Q: The target is a thioesterase domain-containing protein from Pseudomonas: MSNHDPAPIKAIRYADYRFEVPFLDHLDVLVEVHPETPTLVVDLQRHHLNGGGQAHGGLMMTLLDMAMAAATRPLCKEPGFYVTVEMKSNFLRPGGGTGGRLRARGTLRHASRTLAFCDGELLDHDGRLIATASGTFKFVPRAMGADAPASAASGESHR

The starting design is a 63-residue minibinder: SKKDKKSKKDKEEEKDKELRELIEELSKVNYMLANGDDLSEEEQKKLYKKRNEIIEKLYKLLQ

In silico complex, binder last:
């Protein structure tokens, strides 16, 4: 019985997980939900590839940036959000071509009153490490009664 | 006859329905948090708590 219906972890659209980000929706970014450590996922298609038939470095940086940003969400106990101040990525292996899957996860290393320092890892389907990242994120408070983060999500930036 | 066991297709349909309902609820909560410039601090905290509950249910359903 259980052998026929183990439900594999399914990913949901990023827009359903949080809110619409047109860039991520355009890239078909999915999320494997988790109470603490969500994973960003892309099933590679032609529009994700560079000229050599491998996952584009910009796609991989986007996944790492968003995965690290996701690691800051538990810190948001008050109105506001974290924005990317800087990040650095090391690309260790090719990301794969059509039919491959990339999975990115962020980890919170340290948080102060306004800053969060995160690490990111990008893995392929087999769990091989494709790329790493580190980044610094800054909390941007929202005054009570201020506009919702939707305006920031309209492509402001370093996310 | 002796078995009114749901087919594999029926079980997947019920799971998919529950999944869609949870995702829809999550999207509504996220929309309110993103566009809630008139929400009190207490209302925002309730929405974050509800969001976390929905995420945990999704996690369990998707195992």
């Amino acid at each position: 019985m259980s052998n026929h219906d183990p439900a594999p972890i399914k990913a949901i659209r990023y827009a359903d997980y949080r809110f619409e980000v047109p860039f991520l929706d355009h890239l078909d970014v999915l999320v494997e939900v988790h109470p603490e450590t969500p994973t960003l996922v892309v099933d590679l298609q032609r529009h994700h590839l560079n000229g050599g038939g491998q996952a584009h470095g910009g796609l991989m940086m986007t996944l790492l940036d968003m995965a690290m940003a996701a690691a800051t969400r538990p810190l948001c106990k008050e109105p506001g959000f974290y924005v990317t101040v800087e990040m650095k990525s090391n690309f260790l292996r090719p990301g794969g071509g059509t039919g491959g899957r990339l999975r990115a996860r962020g980890t919170l290393r340290h948080a102060s009153r306004t800053l969060a320092f995160c690490d990111g890892e990008l893995l392929d389907h087999d769990g091989r490490l494709i790329a790493t990242a580190s980044g610094t994120f800054k909390f941007v408070p929202r005054a009570m009664g201020a506009d919702a983060p939707a305006s920031a999500a309209s492509g402001e930036s370093h996310r | 006859s002796k078995k009114d066991k749901k087919s594999k297709k029926d079980k997947e349909e019920e799971k998919d329905k529950e999944l869609r309902e949870l995702i829809e609820e999550l999207s509504k909560v996220n929309y309110m948090l993103a566009n809630g410039d008139d929400l009190s601090e207490e209302e925002q905290k309730k929405l974050y708590k509800k969001r976390n509950e929905i995420i945990e249910k999704l996690y369990k359903l998707l195992q």

Where do they meet?

A: All structures and effects here are computed rather than measured. The binder's first helix lies along target D16, Y17, R18 and F19. Its second helix reaches target P79, the V33–P35 loop and K10.

Q: Is it true that binder substitution E41->D would leave binding unaffected?

A: Yes, it is predicted to be essentially unaffected. Binder E41, in the second helix, has no steady target contact, so shortening it plausibly costs little. The variant cannot be placed with confidence, and the starting design remains the running best.

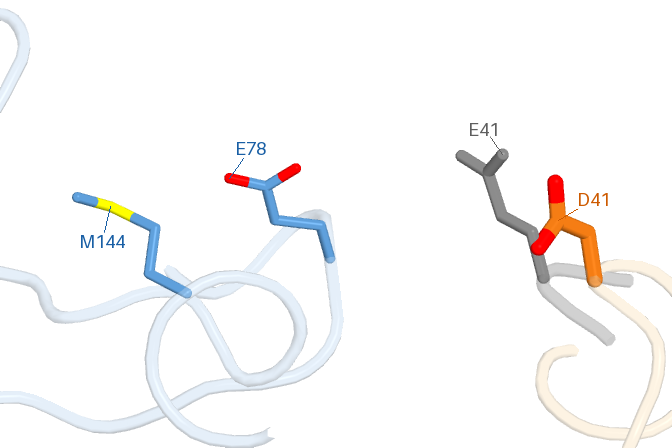
Binder E41->D near target E78 and M144, with the old side chain gray, the new one orange and target residues blue. These views use one predicted model apiece and draw its polar contacts as dashes; the text follows the consensus of the predictions, so the two can differ.

Q: Should K8->H/N30->Y be considered a downgrade from the running best?

A: No, the prediction is a lateral move, and neither is kept. Binder position 8 makes no steady contact either way. In the first helix, N30 hydrogen-bonds to the backbone of target Y17 and R18 and rests against R18, whereas tyrosine keeps only the packing. The pose shifts: binder Y59 gains target I9, binder I23 loses target I12, and binder K15 nears the similarly charged target K10. Gains and losses may cancel.

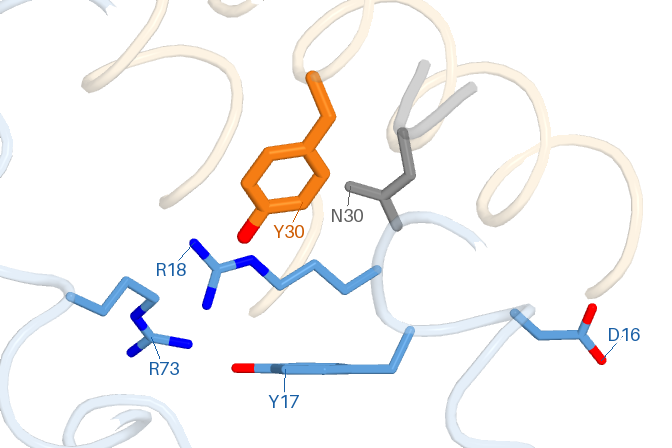
Binder N30->Y with target D16, Y17, R18 and R73.

Q: Is D37->L/L58->A neutral as far as binding goes?

A: No, it is predicted to be detrimental, so both are dropped. Binder D37, in the loop between the helices, sits near another acid, target D147, while binder L58 grazes target I12 and V33. Removing a charge repulsion might seem helpful, but the variant has no reliable pose, and the two effects cannot be separated.

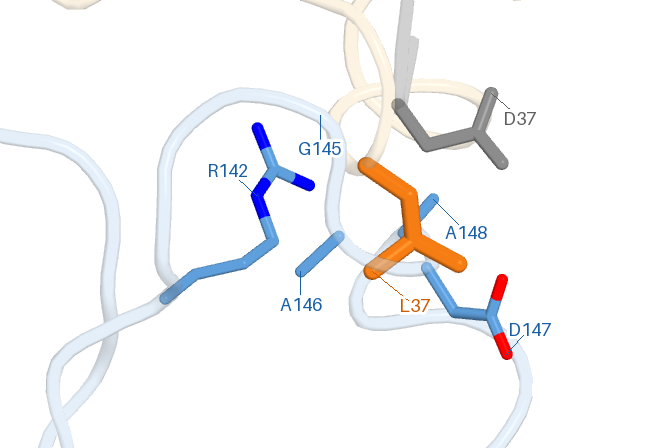
Binder D37->L, laid onto the earlier design's pose, with target R142 and G145–A148.

Q: Would R51->L leave binding unaffected?

A: No, predicted binding drops, and R51 stays. From the binder's second helix, it hydrogen-bonds to the backbone of target Y17. Leucine's side chain cannot do that, which may explain the loss, though the variant's placement is uncertain.

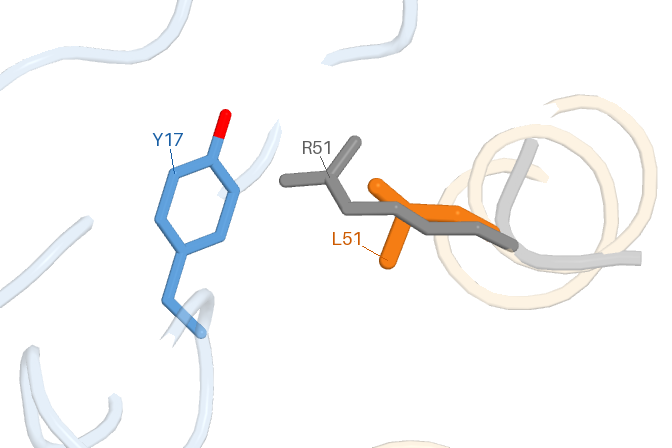
Binder R51->L, laid onto the earlier design's pose, with target Y17.

Q: Does Y59->I count as a downgrade?

A: Yes, a predicted downgrade, and it is set aside. Binder Y59, late in the second helix, lies against target V33, H34 and P35. The shorter, branched isoleucine may not reach that loop, but no dependable pose is available to check.

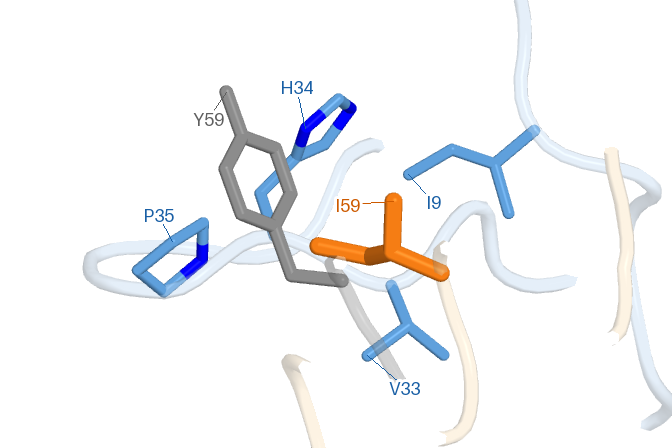
Binder Y59->I with target I9, V33, H34 and P35.

Q: Is K8->L a neutral change?

A: Yes, it is predicted to be neutral and is not adopted. The variant's pose is uncertain, but binder K8, early in the first helix, has no lasting target contact to lose.

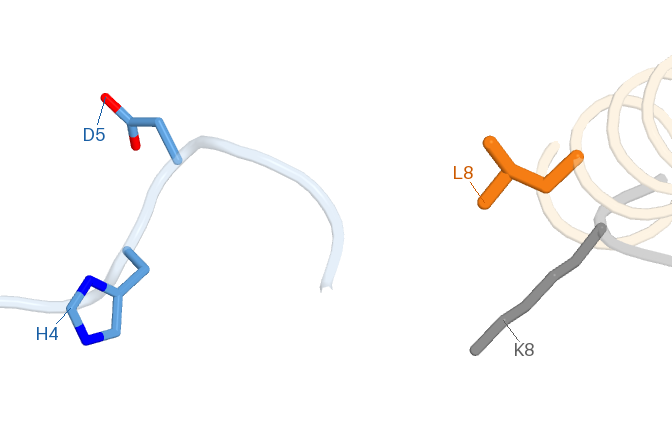
Binder K8->L with target H4 and D5.

Q: Is it true that S27->K would make no difference to binding?

A: No, predicted binding rises, and this becomes the running best. Binder S27, in the first helix, hydrogen-bonds to target D16. Lysine packs against that residue instead, and the pose shifts. A longer, positive side chain plausibly suits an acidic neighbor, although no salt bridge appears.

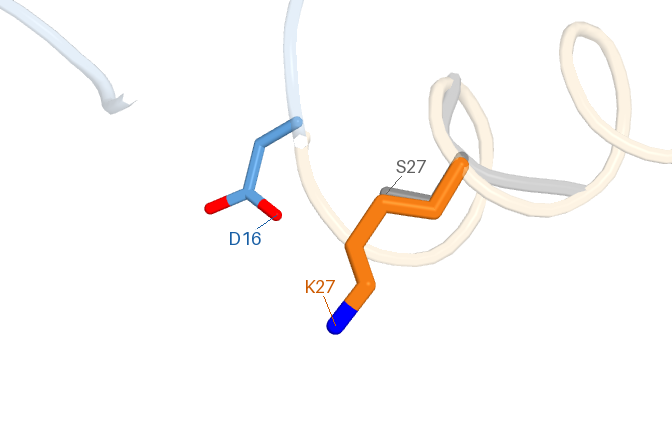
Binder S27->K with target D16, the old binder laid onto the new pose.

Q: Should N35->Y be considered a downgrade from the running best?

A: No, it is a large predicted upgrade and is carried forward. Binder N35, at the end of the first helix, has no steady contact. Tyrosine nestles against target F19, F81 and R142, and its backbone hydrogen-bonds to R142. An aromatic ring beside two phenylalanines probably buries nonpolar surface that asparagine leaves unused.

The binder also repositions. Its A34 packs against target F19 and forms a backbone-to-backbone hydrogen bond with target G80, and its L39 meets target P79. The gain comes despite lost hydrogen bonds from binder N30 and R51 to the backbone of target R18 and Y17, respectively.

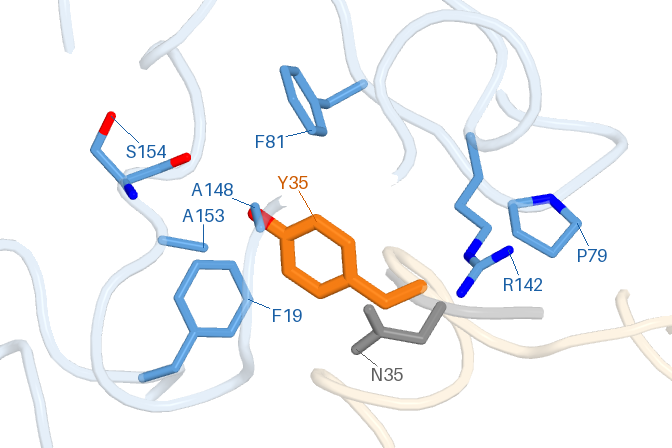
Binder N35->Y with target residues including F19, P79, F81 and R142, the old binder laid onto the new pose.

Q: Is Y31->K neutral for binding?

A: No, it is predicted to be very detrimental, so Y31 stays. Either residue at this first-helix position only brushes target F19, which explains little. Elsewhere, binder Y59 gains target V33, but binder Y35 and D37 lose their hydrogen bond and salt bridge to target R142, and binder Y48 leaves target R73. The ring may help seat this end of the binder.

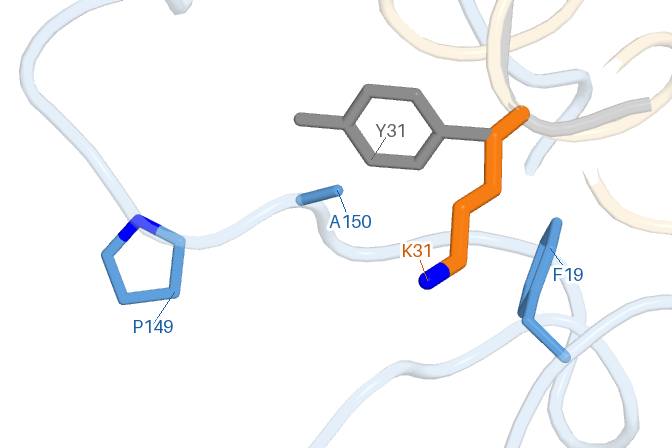
Binder Y31->K with target F19, P149 and A150.

Q: Would I23->F leave binding as it is?

A: No, predicted binding falls sharply, and it is discarded. At this position in the binder's first helix, both side chains touch target I12 and D16, while binder E56 loses target P35 in the variant. The bulkier ring may nudge the helices out of place, but the contacts hardly account for so large a drop.

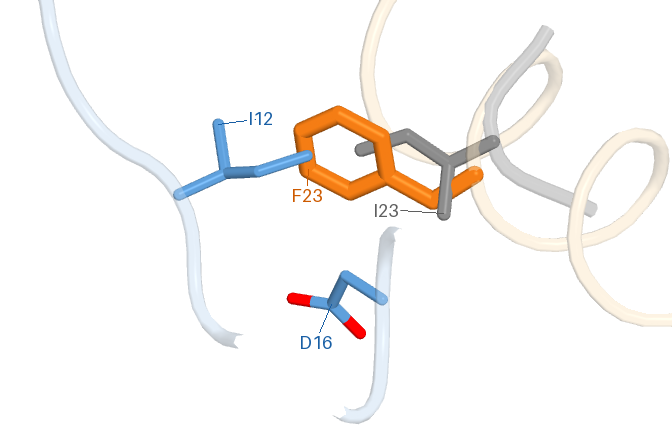
Binder I23->F with target I12 and D16.

Q: Is I55->T a step down from the running best?

A: Yes, a large one in the predictions, so I55 is retained. It sits in the binder's second helix against target V33. Threonine touches both V33 and P35, while binder E56 loses target P35. A polar hydroxyl probably suits this nonpolar patch poorly, even with an extra neighbor in reach.

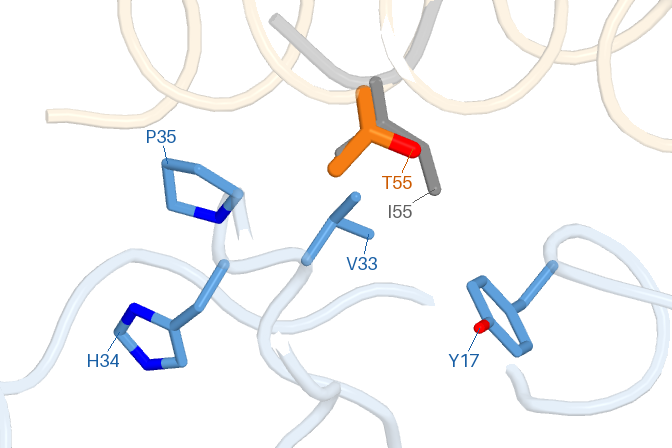
Binder I55->T with target Y17, V33, H34 and P35.

Q: Is D37->S a neutral change?

A: No, it is predicted to be detrimental and is not kept. In the current pose, binder D37 forms a salt bridge with target R142, whereas uncharged serine makes no steady contact. Binder Y59 gains target V33, but binder A34, Y35 and Y48 lose contacts with target G80, F81 and P74, respectively. The charge pair seems to steady the surrounding interface.

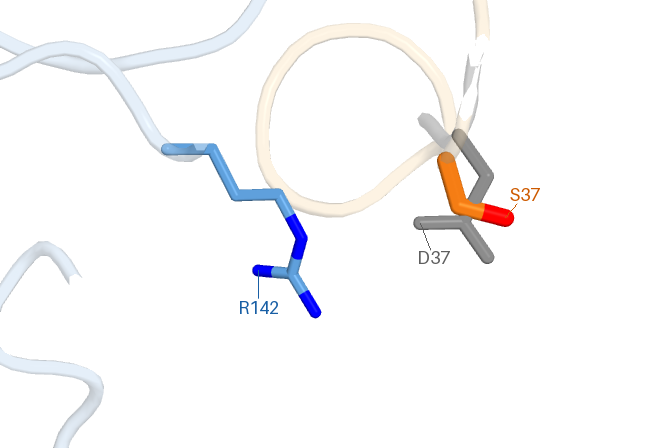
Binder D37->S with target R142.

Q: Is it true that I55->F/L58->M would leave binding unaffected?

A: No, predicted binding drops steeply, and both are dropped. These second-helix positions keep touching target V33, and binder F55 adds target Y17. However, the pose shifts, bringing binder R51 near the positive target R18. Binder A34 loses its bond to target G80, and binder Y35 leaves target F19 and F81. Added bulk may lever the binder off that aromatic patch, though neither substitution can be blamed alone.

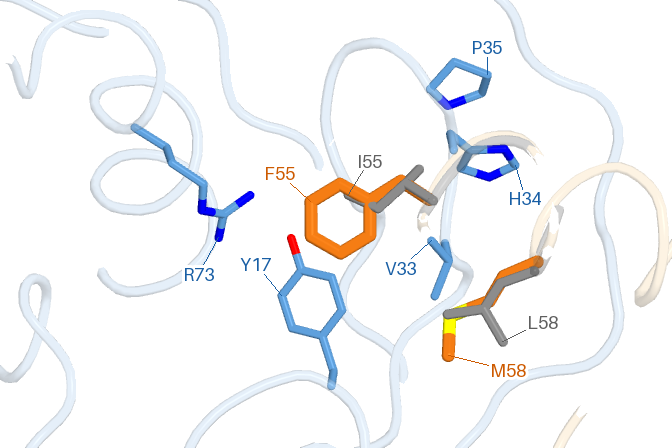
Binder I55->F/L58->M with target Y17, V33, H34, P35 and R73.

Q: Should A34->Y/D37->Y be considered a downgrade?

A: Yes, the prediction is a downgrade, and the running best stands. Binder Y34 keeps alanine's contact with target F19 and adds R18, but loses the backbone bond to target G80. Binder Y37 trades the salt bridge with target R142 for a glancing touch on M144. Binder Y59 gains target V33, while binder Y35, L39 and Q44 lose contacts with target R142, P79 and E78, respectively. Losing the acid could suffice, as D37->S suggests, so the cost of a ring at 34 is unclear.

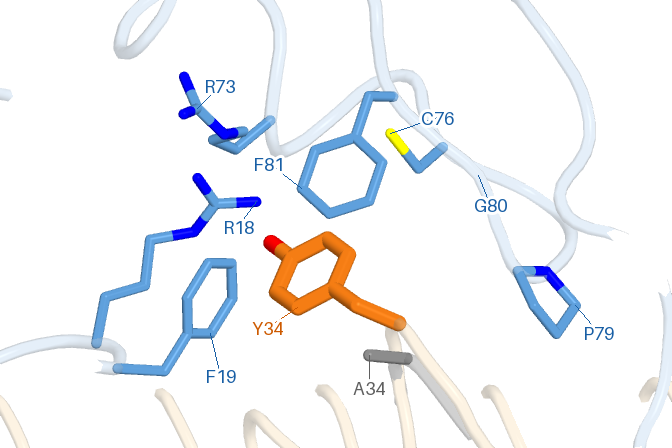
Binder A34->Y with target residues including R18, F19, G80 and F81.

Q: Is Q44->F/Y59->R neutral as far as binding goes?

A: No, it is predicted to be beneficial, and both join the running best. In the binder's second helix, Q44 touches target K77 and E78 and hydrogen-bonds to the E78 backbone. Phenylalanine gives up that bond but covers the whole target C76–P79 stretch.

Binder Y59 rests on target I9, H34 and P35. Arginine instead lies along V33 and H34 and hydrogen-bonds to the V33 backbone, with a reach and donor groups that isoleucine lacks. Binder R51 also gains a bond to the target P35 backbone, and binder N52 and I55 gain packing on target P35 and H34, respectively. Either substitution, or both, could drive the improvement.

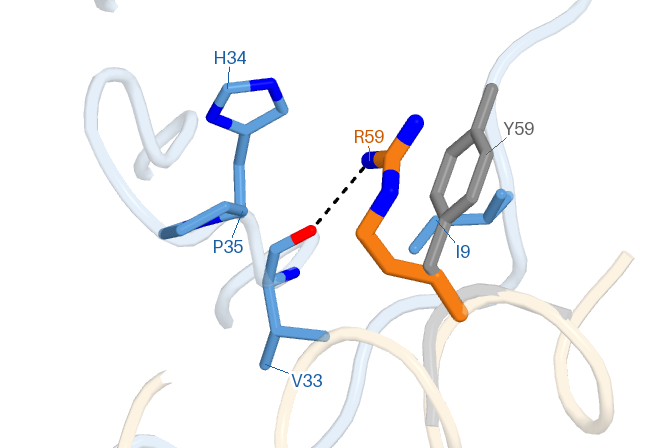
Binder Y59->R with target I9, V33, H34 and P35.

Q: Would K27->R/Y31->G leave binding unaffected?

A: No, predicted binding drops, so neither is adopted. Binder R27 keeps the packing on target D16 and adds a salt bridge. However, binder Y31 now packs against target F19, which glycine scarcely reaches, and binder R59 loses its bond to the target V33 backbone. Removing the ring and putting flexible glycine in a helix may outweigh the new charge pair, but arginine is not tested alone.

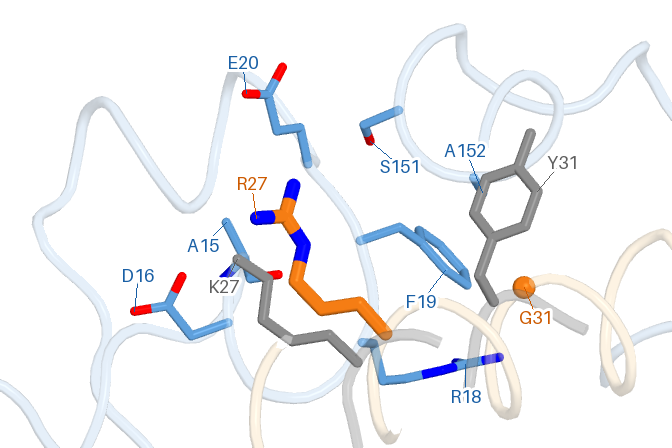
Binder K27->R/Y31->G with target residues including D16, R18 and F19.

Q: Is L62->A a downgrade from the running best?

A: Yes, a predicted downgrade, and L62 stays. Near the binder's C-terminus, it packs against target I9, K10 and I12 and forms a backbone-to-backbone hydrogen bond with K10. Alanine preserves everything except the I12 contact, suggesting that leucine's nonpolar reach matters.

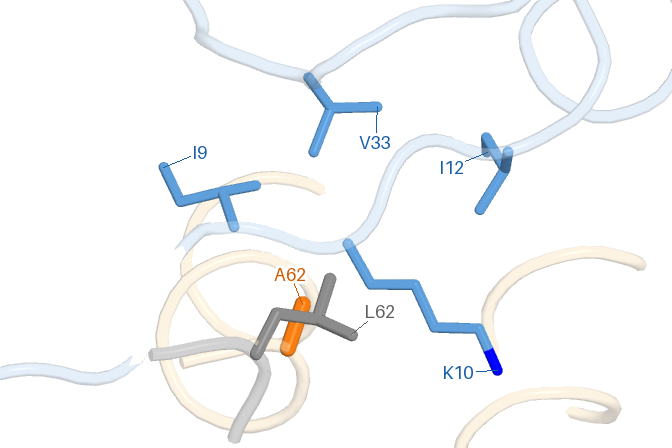
Binder L62->A with target I9, K10, I12 and V33.

Q: Which design is best overall?

A: The one carrying S27->K/N35->Y/Q44->F/Y59->R. It is predicted to bind far better than the start, with a confidently modelled interface.

Its sequence is: SKKDKKSKKDKEEEKDKELRELIEELKKVNYMLAYGDDLSEEEFKKLYKKRNEIIEKLRKLLQ

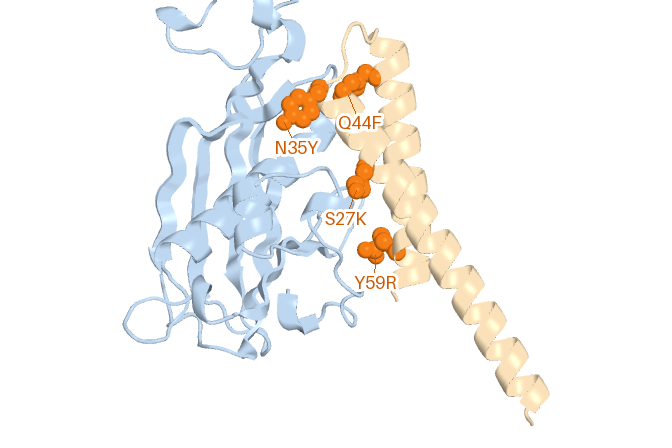
The final complex, with the target pale blue, the binder pale orange and side chains that differ from the start as orange spheres.

Q: What does this target want from a binder?

A: The predictions favor tyrosines at binder 31 and 35 beside target F19, with Y35 also meeting target F81, and an acid at binder 37 for target R142. Alanine at binder 34 fits alongside, its backbone bonded to target G80. Lysine is preferred to serine at binder 27, next to target D16.

Along the binder's second helix, they favor R51 for hydrogen bonding near target Y17, I55 against target V33, and L62 reaching target I12. Binder F44 over target C76–P79 and binder R59 at the target V33 backbone are supported as a pair. Binder positions 8 and 41 seem indifferent to the changes tried.

The predictions argue against removing the ring at binder 31 or the charge at 37, placing a polar residue at 55, putting a shorter aliphatic residue at 51, 59 or 62, and adding bulk at 23 or at 55 and 58 together.